User: The target is a bacterial lactoylglutathione lyase. Its site combines strands rich in aromatic residues with a neighbouring helix and loops.

Target sequence: MKLGYIVIYVEDVPQVINFYKSAFGFETRFIYEQQGNIDYGELETGDTVLAFASHQLGEMNLQGKYEKVSAKGNPFGYELAFVSDDVNAAYQKAIEAGAISVSEPTEKPWGQTVAYVRAQEGTLIEICNPIPK

Starting minibinder: GRLRSRLRGNPADSPAADFIVQNFVQAFAERGLDAPLEEVARAYRRVMDAFPDEVVDRIRTDPDSEIYQAVRDELFGN

A model of the two together, with the target as the first chain:
């Protein structure tokens, strides 16, 4: 078994996709459109696909039986950790694209540089450099 | 080489396939065409396997899309 996909249900799929592309440099795999509305899209992130679905699709399959992610209040108790060779540059790029700062880049006692931001839809994001080879 | 097959999955393997197939079933039913969900899923898979990457980058269940028409033809024999 592999972690193939993470699907985040959001209010505005094209807006969120465009945010993640601008903030983190991911490329679109494909989008799904129905009646002029983009309801789903996938971003290439390496080994795991990052996907966004409209709440209309969440209603279809889950009857809306989930809590909606939001930028208001605290993030949900999970994070996406994106790995970059230059955490300072990646953090600055994310902020310029509209991410919300949680913690500026900081060197941890184990030598890794780590920053935290929130995506526009409210997801907690860690930006860190790779573990040394 | 086959860079696509190594680096990107087929959209028919995506979690979105469930949403897309259900919407095809509904779109066909609205036009008087009836097919079981599993038959629609198989037709969708065959169509997605055959289409070029530039067509599958934007998937639509609207009747004027190439993918809708191909799935319809696969199921109903045009």
């Amino acid at each position: 078994m592999k972690l193939g996909y993470i699907v985040i249900y959001v209010e505005d799929v094209p807006q969120v996709i465009n945010f993640y592309k601008s903030a983190f440099g991911f490329e679109t795999r494909f989008i799904y459109e129905q009646q002029g509305n983009i309801d789903y899209g996938e971003l290439e992130t390496g080994d795991t696909v990052l996907a966004f679905a409209s709440h209309q699709l969440g209603e279809m399959n889950l009857q809306g039986k989930y809590e909606k992610v939001s930028a208001k209040g605290n993030p949900f108790g999970y994070e996406l950790a994106f790995v970059s060779d230059d955490v300072n540059a990646a953090y600055q790029k994310a902020i310029e694209a509209g991410a919300i700062s949680v913690s500026e880049p900081t060197e941890k006692p184990w030598g890794q540089t780590v920053a935290y931001v929130r995506a526009q839809e409210g997801t907690l994001i860690e930006i860190c450099n790779p573990i040394p080879k | 080489g086959r860079l696509r097959s190594r680096l990107r999955g087929n959209p028919a393997d995506s979690p979105a396939a469930d949403f897309i197939v259900q919407n095809f079933v509904q779109a066909f039913a609205e036009r008087g065409l009836d097919a079981p969900l599993e038959e629609v899923a198989r037709a969708y898979r065959r169509v997605m396997d055959a289409f070029p990457d530039e067509v599958v980058d934007r998937i639509r269940t609207d009747p004027d899309s190439e993918i809708y028409q191909a799935v319809r033809d696969e199921l109903f024999g045009n």

How do they meet?

Model: The binder's first helix lies across the site, while its short strand pairs with the backbone of target Ile31 and Glu33. All structures and binding effects here are computed, and would take experiments to confirm.

User: I need a binder at least as good as the parent sequence, meaning the best so far. Does Phe28 to Leu with Asp73 to Arg clear that bar?

Model: No, it is predicted to fall short. Neither position steadily touches the target before or after, so the loss of other contacts, including binder Asp18's hydrogen bond to target Asn61, may be indirect.

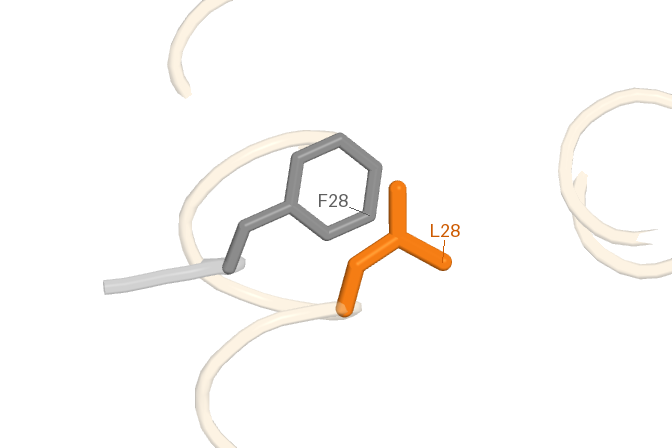
Phe28 to Leu, with the old side chain gray and the new orange; target residues, blue in close-ups, are too distant to appear. Only one of the repeated predictions is pictured each time, with dashes for its possible hydrogen bonds; only those that persist from model to model count as bonds in the text.

User: Say whether Arg8 to Glu with Ile59 to Leu raises binding.

Model: It doesn't; it lowers predicted binding. Glu8 loses arginine's packing and hydrogen bond with target Arg29, while Leu59 keeps isoleucine's contacts. Either swap could contribute.

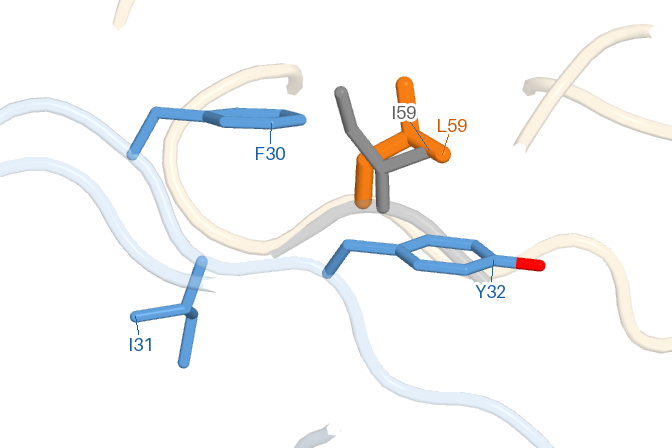
Ile59 to Leu beside target Phe30, Ile31 and Tyr32.

User: How's binding affected by Ser14 to Asp with Asp18 to Leu?

Model: Negatively, in the prediction, and no reliable pose emerges. Ser14 hydrogen-bonds to target Tyr40 and Glu42, and that glutamate may repel aspartate. Leucine's side chain also cannot replace Asp18's bond to target Asn61.

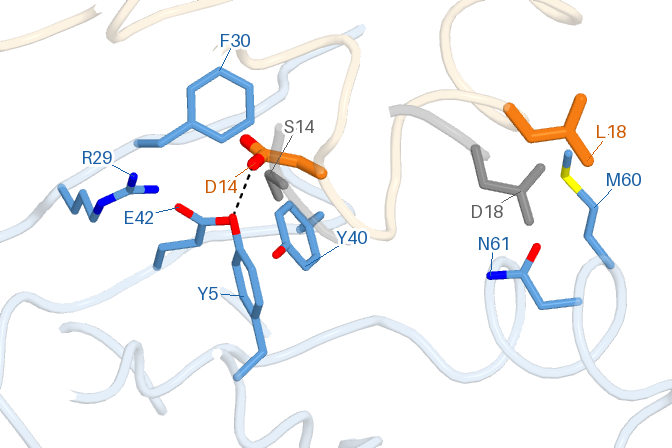
Ser14 to Asp and Asp18 to Leu, with target Tyr40, Glu42 and Asn61.

User: Does Ala16 to Leu with Asp62 to Gln make this binder stickier?

Model: No, it is modelled as far less sticky, with its placement uncertain. Ala16 sits against target Phe30 and Tyr40, where leucine may not fit. Asp62's loop bond to the backbone of target Gln35 is also at risk.

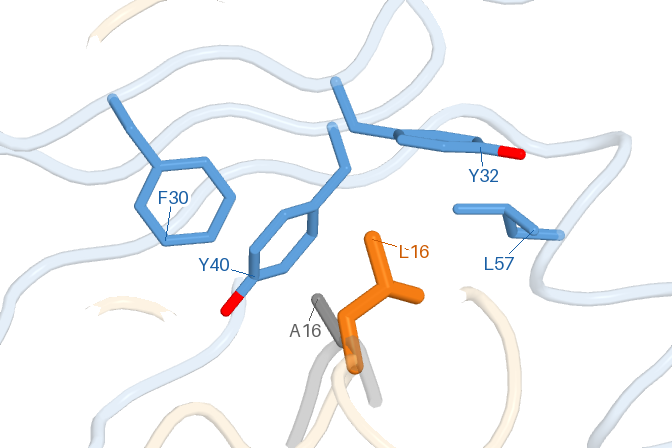
Ala16 to Leu near target Phe30 and Tyr40.

User: If we introduce Asn23 to Tyr and Arg58 to Met, should we expect improvement?

Model: No, expect a decline. Tyr23 rests against target Tyr32, Gln34 and Met60 but loses asparagine's hydrogen bonds. Met58 keeps contact with target Ile31 but loses the salt bridge to target Glu33. Packing apparently doesn't repay those polar losses.

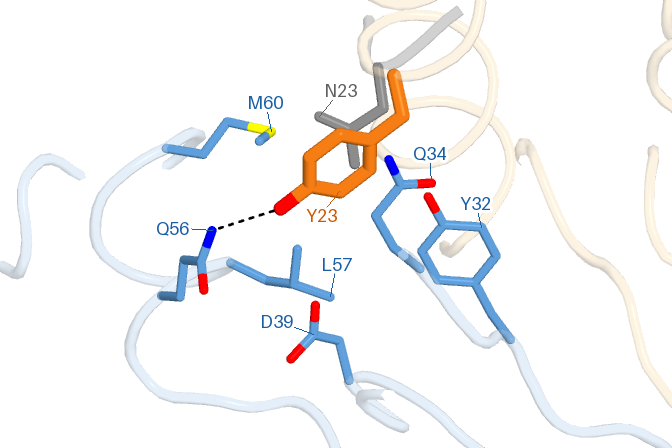
Asn23 to Tyr among target Tyr32, Gln34 and Met60.

User: Is the variant with Asp57 to Glu and Arg60 to Glu at least as good as the parent sequence?

Model: No, its predicted binding falls short. Glu57 keeps the backbone bond to target Ile31, but Glu60, on the binder's strand, brings negative charge near target Glu33, probably causing repulsion.

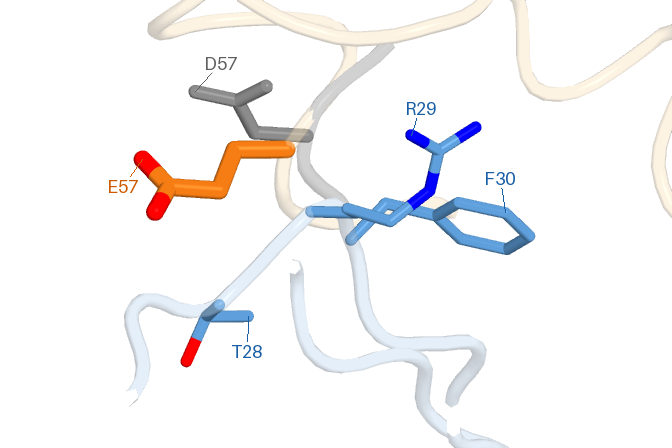
Asp57 to Glu near target Thr28, Arg29 and Phe30.

User: Say whether Pro11 to Ala with Thr61 to Val raises binding.

Model: It doesn't; computed binding drops, with no dependable pose. In the binder's loops, Pro11 leans on target Phe30 and Thr61 hydrogen-bonds to target Tyr32. Losing proline's rigidity or threonine's hydroxyl could matter.

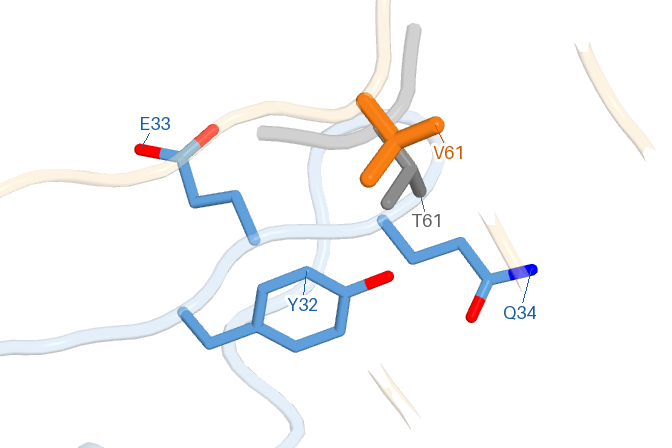
Thr61 to Val beside target Tyr32, Glu33 and Gln34.

User: How's binding affected by Ser14 to Gln with Ile20 to Met?

Model: Very negatively, by prediction, and the binder cannot be placed with confidence. Glutamine may be too long for serine's niche by target Tyr40 and Glu42, and flexible methionine may suit target Tyr32 less than Ile20 does.

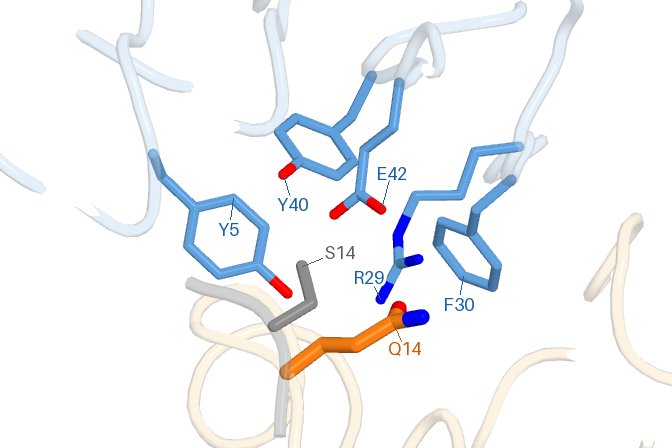
Ser14 to Gln near target Phe30, Tyr40 and Glu42.

User: Does Ala16 to Gln with Asp57 to Ala make it stickier?

Model: No, less sticky in the model, with no trustworthy pose. Alanine could still make position 57's backbone bond to target Ile31, so glutamine crowding target Phe30 and Tyr40 is a plausible, unproven cause.

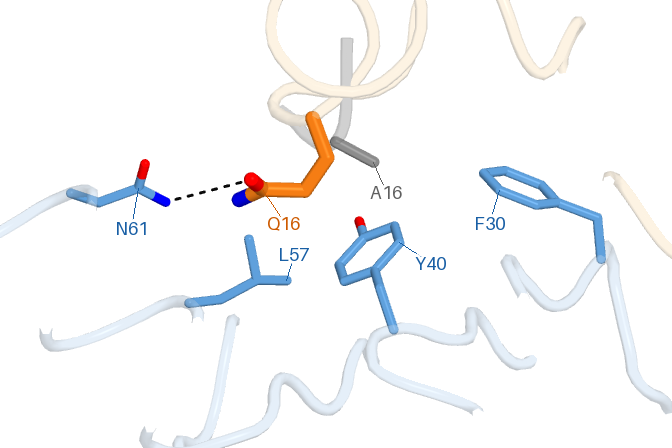
Ala16 to Gln near target Phe30, Tyr40 and Leu57.

User: With Phe19 to Leu and Arg58 to Ile, should we expect improvement?

Model: No, expect weaker binding. On the binder's helix, Leu19 keeps target Leu57 and Met60 and picks up Tyr32, but loses target Tyr40 and Asn61. Ile58 only grazes the target and forfeits the salt bridge.

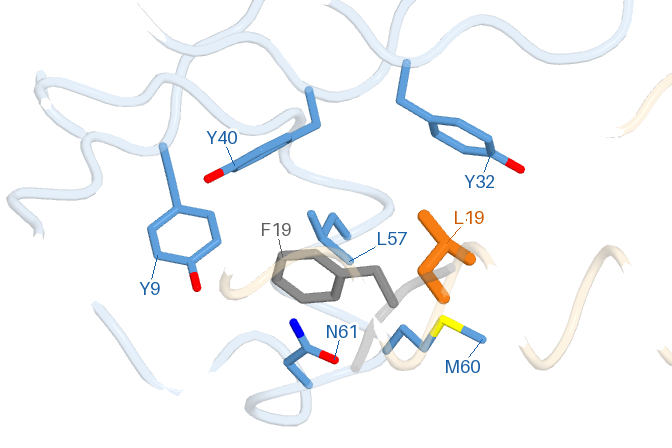
Phe19 to Leu among target Tyr32, Tyr40, Leu57 and Met60.

User: Does Ile59 to Val with Arg60 to Ser at least match the parent sequence?

Model: Yes, and it is predicted to surpass it, so this variant becomes the parent sequence. Val59 retains the strand pairing and the packing against target Phe30 and Tyr32, while Ser60 makes little contact. Binder Thr61 and Asp62 gain bonds to the target backbone at Glu33 and Gly36, and target Phe30 trades binder Ser14 and Ala16 for Ile20. Smaller side chains may let the strand settle better.

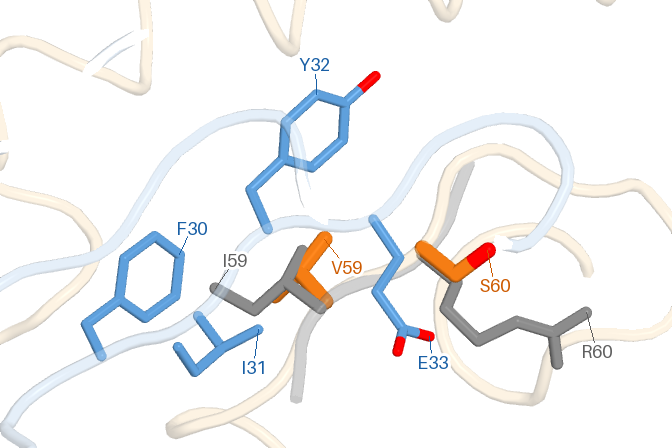
Ile59 to Val and Arg60 to Ser along target Phe30 through Glu33.

User: Say whether Phe19 to Val with Val59 to Leu raises binding.

Model: It doesn't; predicted binding falls sharply. Val19 loses phenylalanine's contacts with target Tyr32 and Tyr40, and Leu59 loses target Phe30. Both swaps seem to leave the aromatic patch less covered.

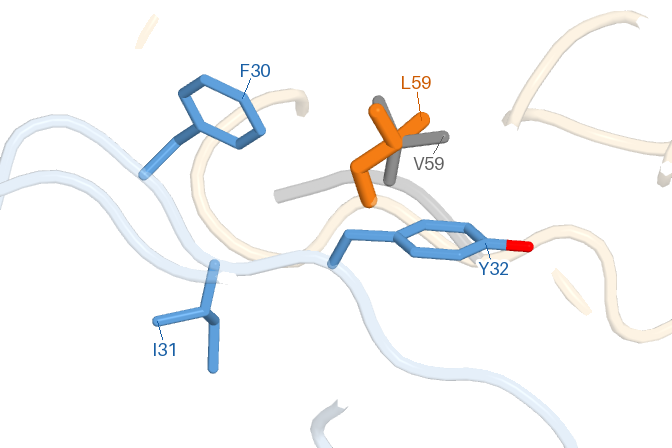
Val59 to Leu beside target Phe30, Ile31 and Tyr32.

User: How's binding affected by Pro11 to Gly with Val59 to Ala?

Model: Very negatively, as modelled. Gly11 hardly reaches target Phe30, and Ala59 keeps its backbone bonds but loses target Tyr32. Too little nonpolar surface probably remains.

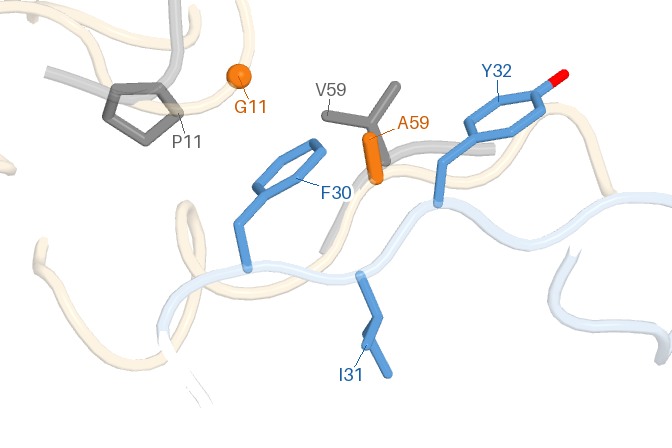
Val59 to Ala and Pro11 to Gly, with target Phe30 and Tyr32.

User: Does Leu7 to Arg with Asp18 to Pro make it stickier?

Model: No, it is predicted to be much less sticky. The old residues only brush target Glu44 and Asn61, and the new ones make no lasting contact. Proline may distort the binder's helix, whose Gln22 loses its bond to target Asn61.

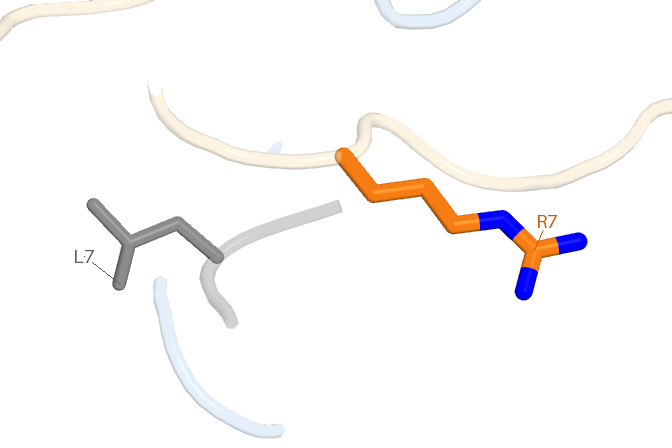
Leu7 to Arg, with the old binder laid onto the new pose and no target residue near enough to draw.

User: If we introduce Gly9 to Tyr and Val59 to Phe, should the binder improve?

Model: No, expect a steep decline. Tyr9 adds contacts with target Arg29 and Val49, and Phe59 keeps valine's partners, but bonds to target Asn61 and Gly36 disappear elsewhere. The contacts don't readily explain so large a drop.

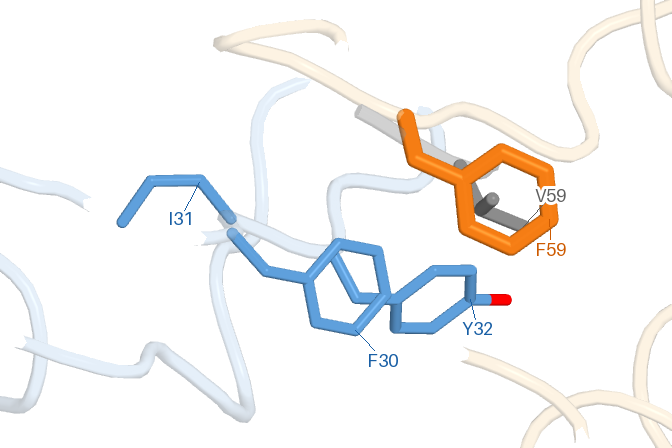
Val59 to Phe beside target Phe30, Ile31 and Tyr32.

User: Does Arg8 to Glu with Thr61 to Pro clear the bar set by the parent sequence?

Model: No, it falls short in the prediction. Glu8 gains a backbone bond to target Arg29 but sits near the like-charged target Glu44. Pro61, lacking both a hydroxyl and an amide hydrogen, loses threonine's bonds to target Tyr32 and Glu33.

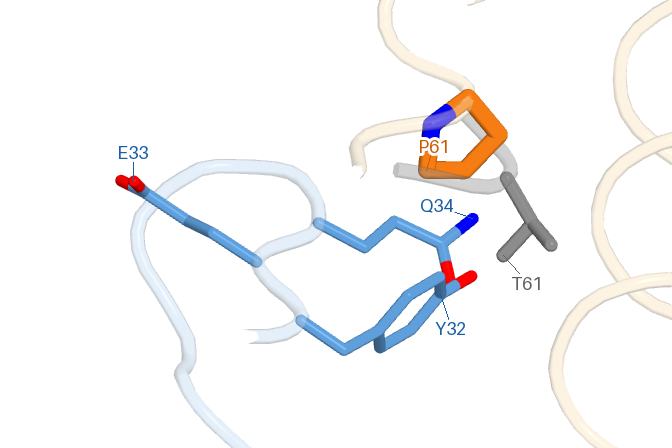
Thr61 to Pro beside target Tyr32, Glu33 and Gln34.

User: Say whether Ser14 to Trp with Asp57 to Val raises binding.

Model: It doesn't; it greatly lowers computed binding and leaves the pose unresolved. Tryptophan probably overfills serine's place by target Tyr40 and Glu42, though valine might also unsettle the binder's helix at position 57.

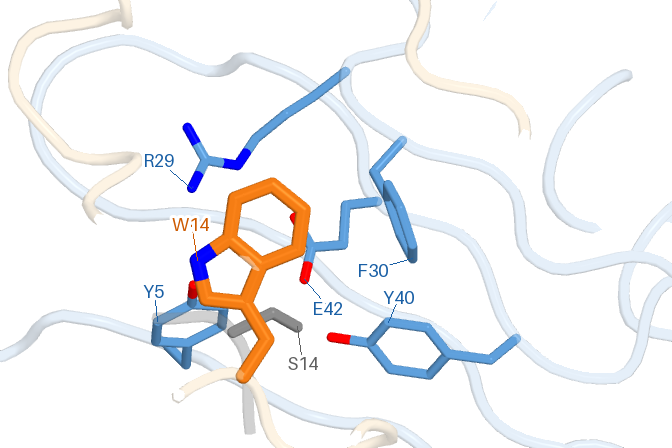
Ser14 to Trp near target Tyr5, Tyr40 and Glu42.

User: How's binding affected by Ala27 to Arg with Asp57 to Lys?

Model: Positively, by prediction, and both swaps join the parent sequence. Arg27 comes within glancing reach of target Gln34 and Gln35, Lys57 keeps the backbone bond to target Ile31, and binder Asp62 gains packing against target Gln34. Added positive charge may suit this site's glutamates, but no new salt bridge appears.

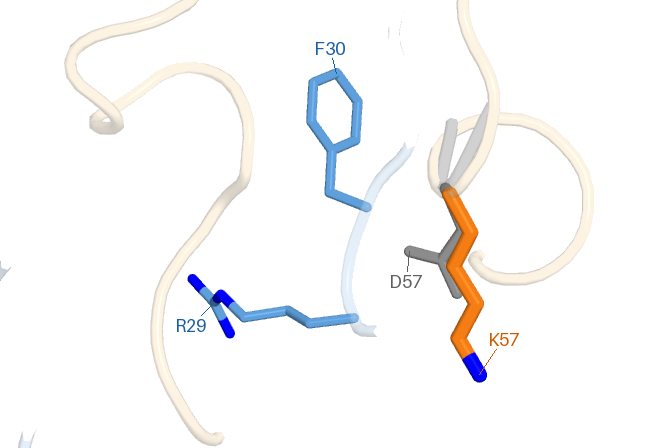
Asp57 to Lys near target Arg29 and Phe30.

User: Does Phe19 to Tyr with Asp62 to Ile make it stickier?

Model: No, it is modelled as far less sticky, without a credible pose. Tyrosine's hydroxyl may fit poorly among target Tyr40, Leu57 and Met60, and isoleucine cannot reproduce aspartate's bonds to the target backbone at Gln35 and Gly36.

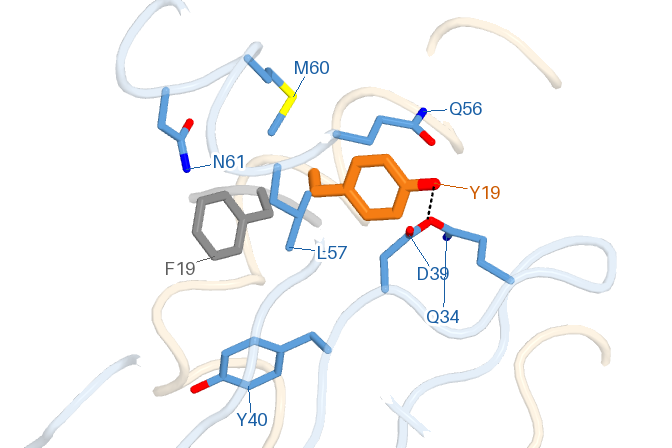
Phe19 to Tyr among target Tyr40, Leu57, Met60 and Asn61.

User: Which design is best overall?

Model: The variant carrying Ala27 to Arg, Asp57 to Lys, Ile59 to Val and Arg60 to Ser. It is predicted to bind far better than the start, with a confidently modelled interface.

Its sequence: GRLRSRLRGNPADSPAADFIVQNFVQRFAERGLDAPLEEVARAYRRVMDAFPDEVVKRVSTDPDSEIYQAVRDELFGN

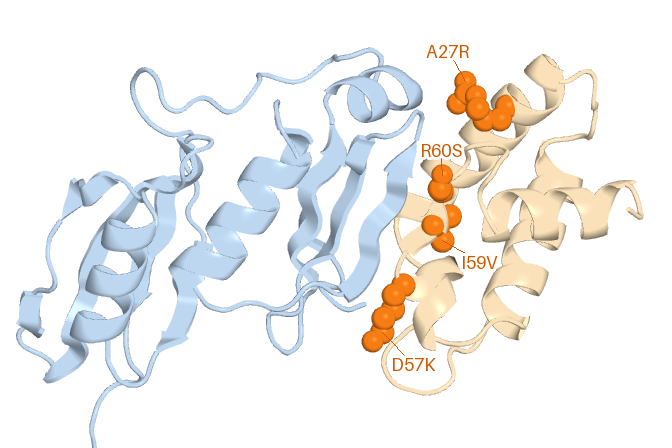
The final complex, with the target pale blue, the binder pale orange and changed side chains as orange spheres.

User: What does this target want from a binder?

Model: The predictions favor backbone pairing with target Ile31 and Glu33, plus snug packing over target Phe30, Tyr32 and Tyr40. On the binder, that means proline at 11, small residues at 14 and 16, phenylalanine at 19, isoleucine at 20 and compact, branched valine at 59. Binder Ser14, Asp18, Gln22, Asn23, Thr61 and Asp62 supply hydrogen bonds, and Arg58 a salt bridge. Serine at 60 and positive charge at 27 and 57 accompany the gains.

They disfavor bulk at binder positions 14 and 16, acids at 8, 14 and 60, proline at 18 or 61, replacing Phe19, and alanine, leucine or phenylalanine at 59. Because the swaps come in pairs, each single-position preference remains an inference.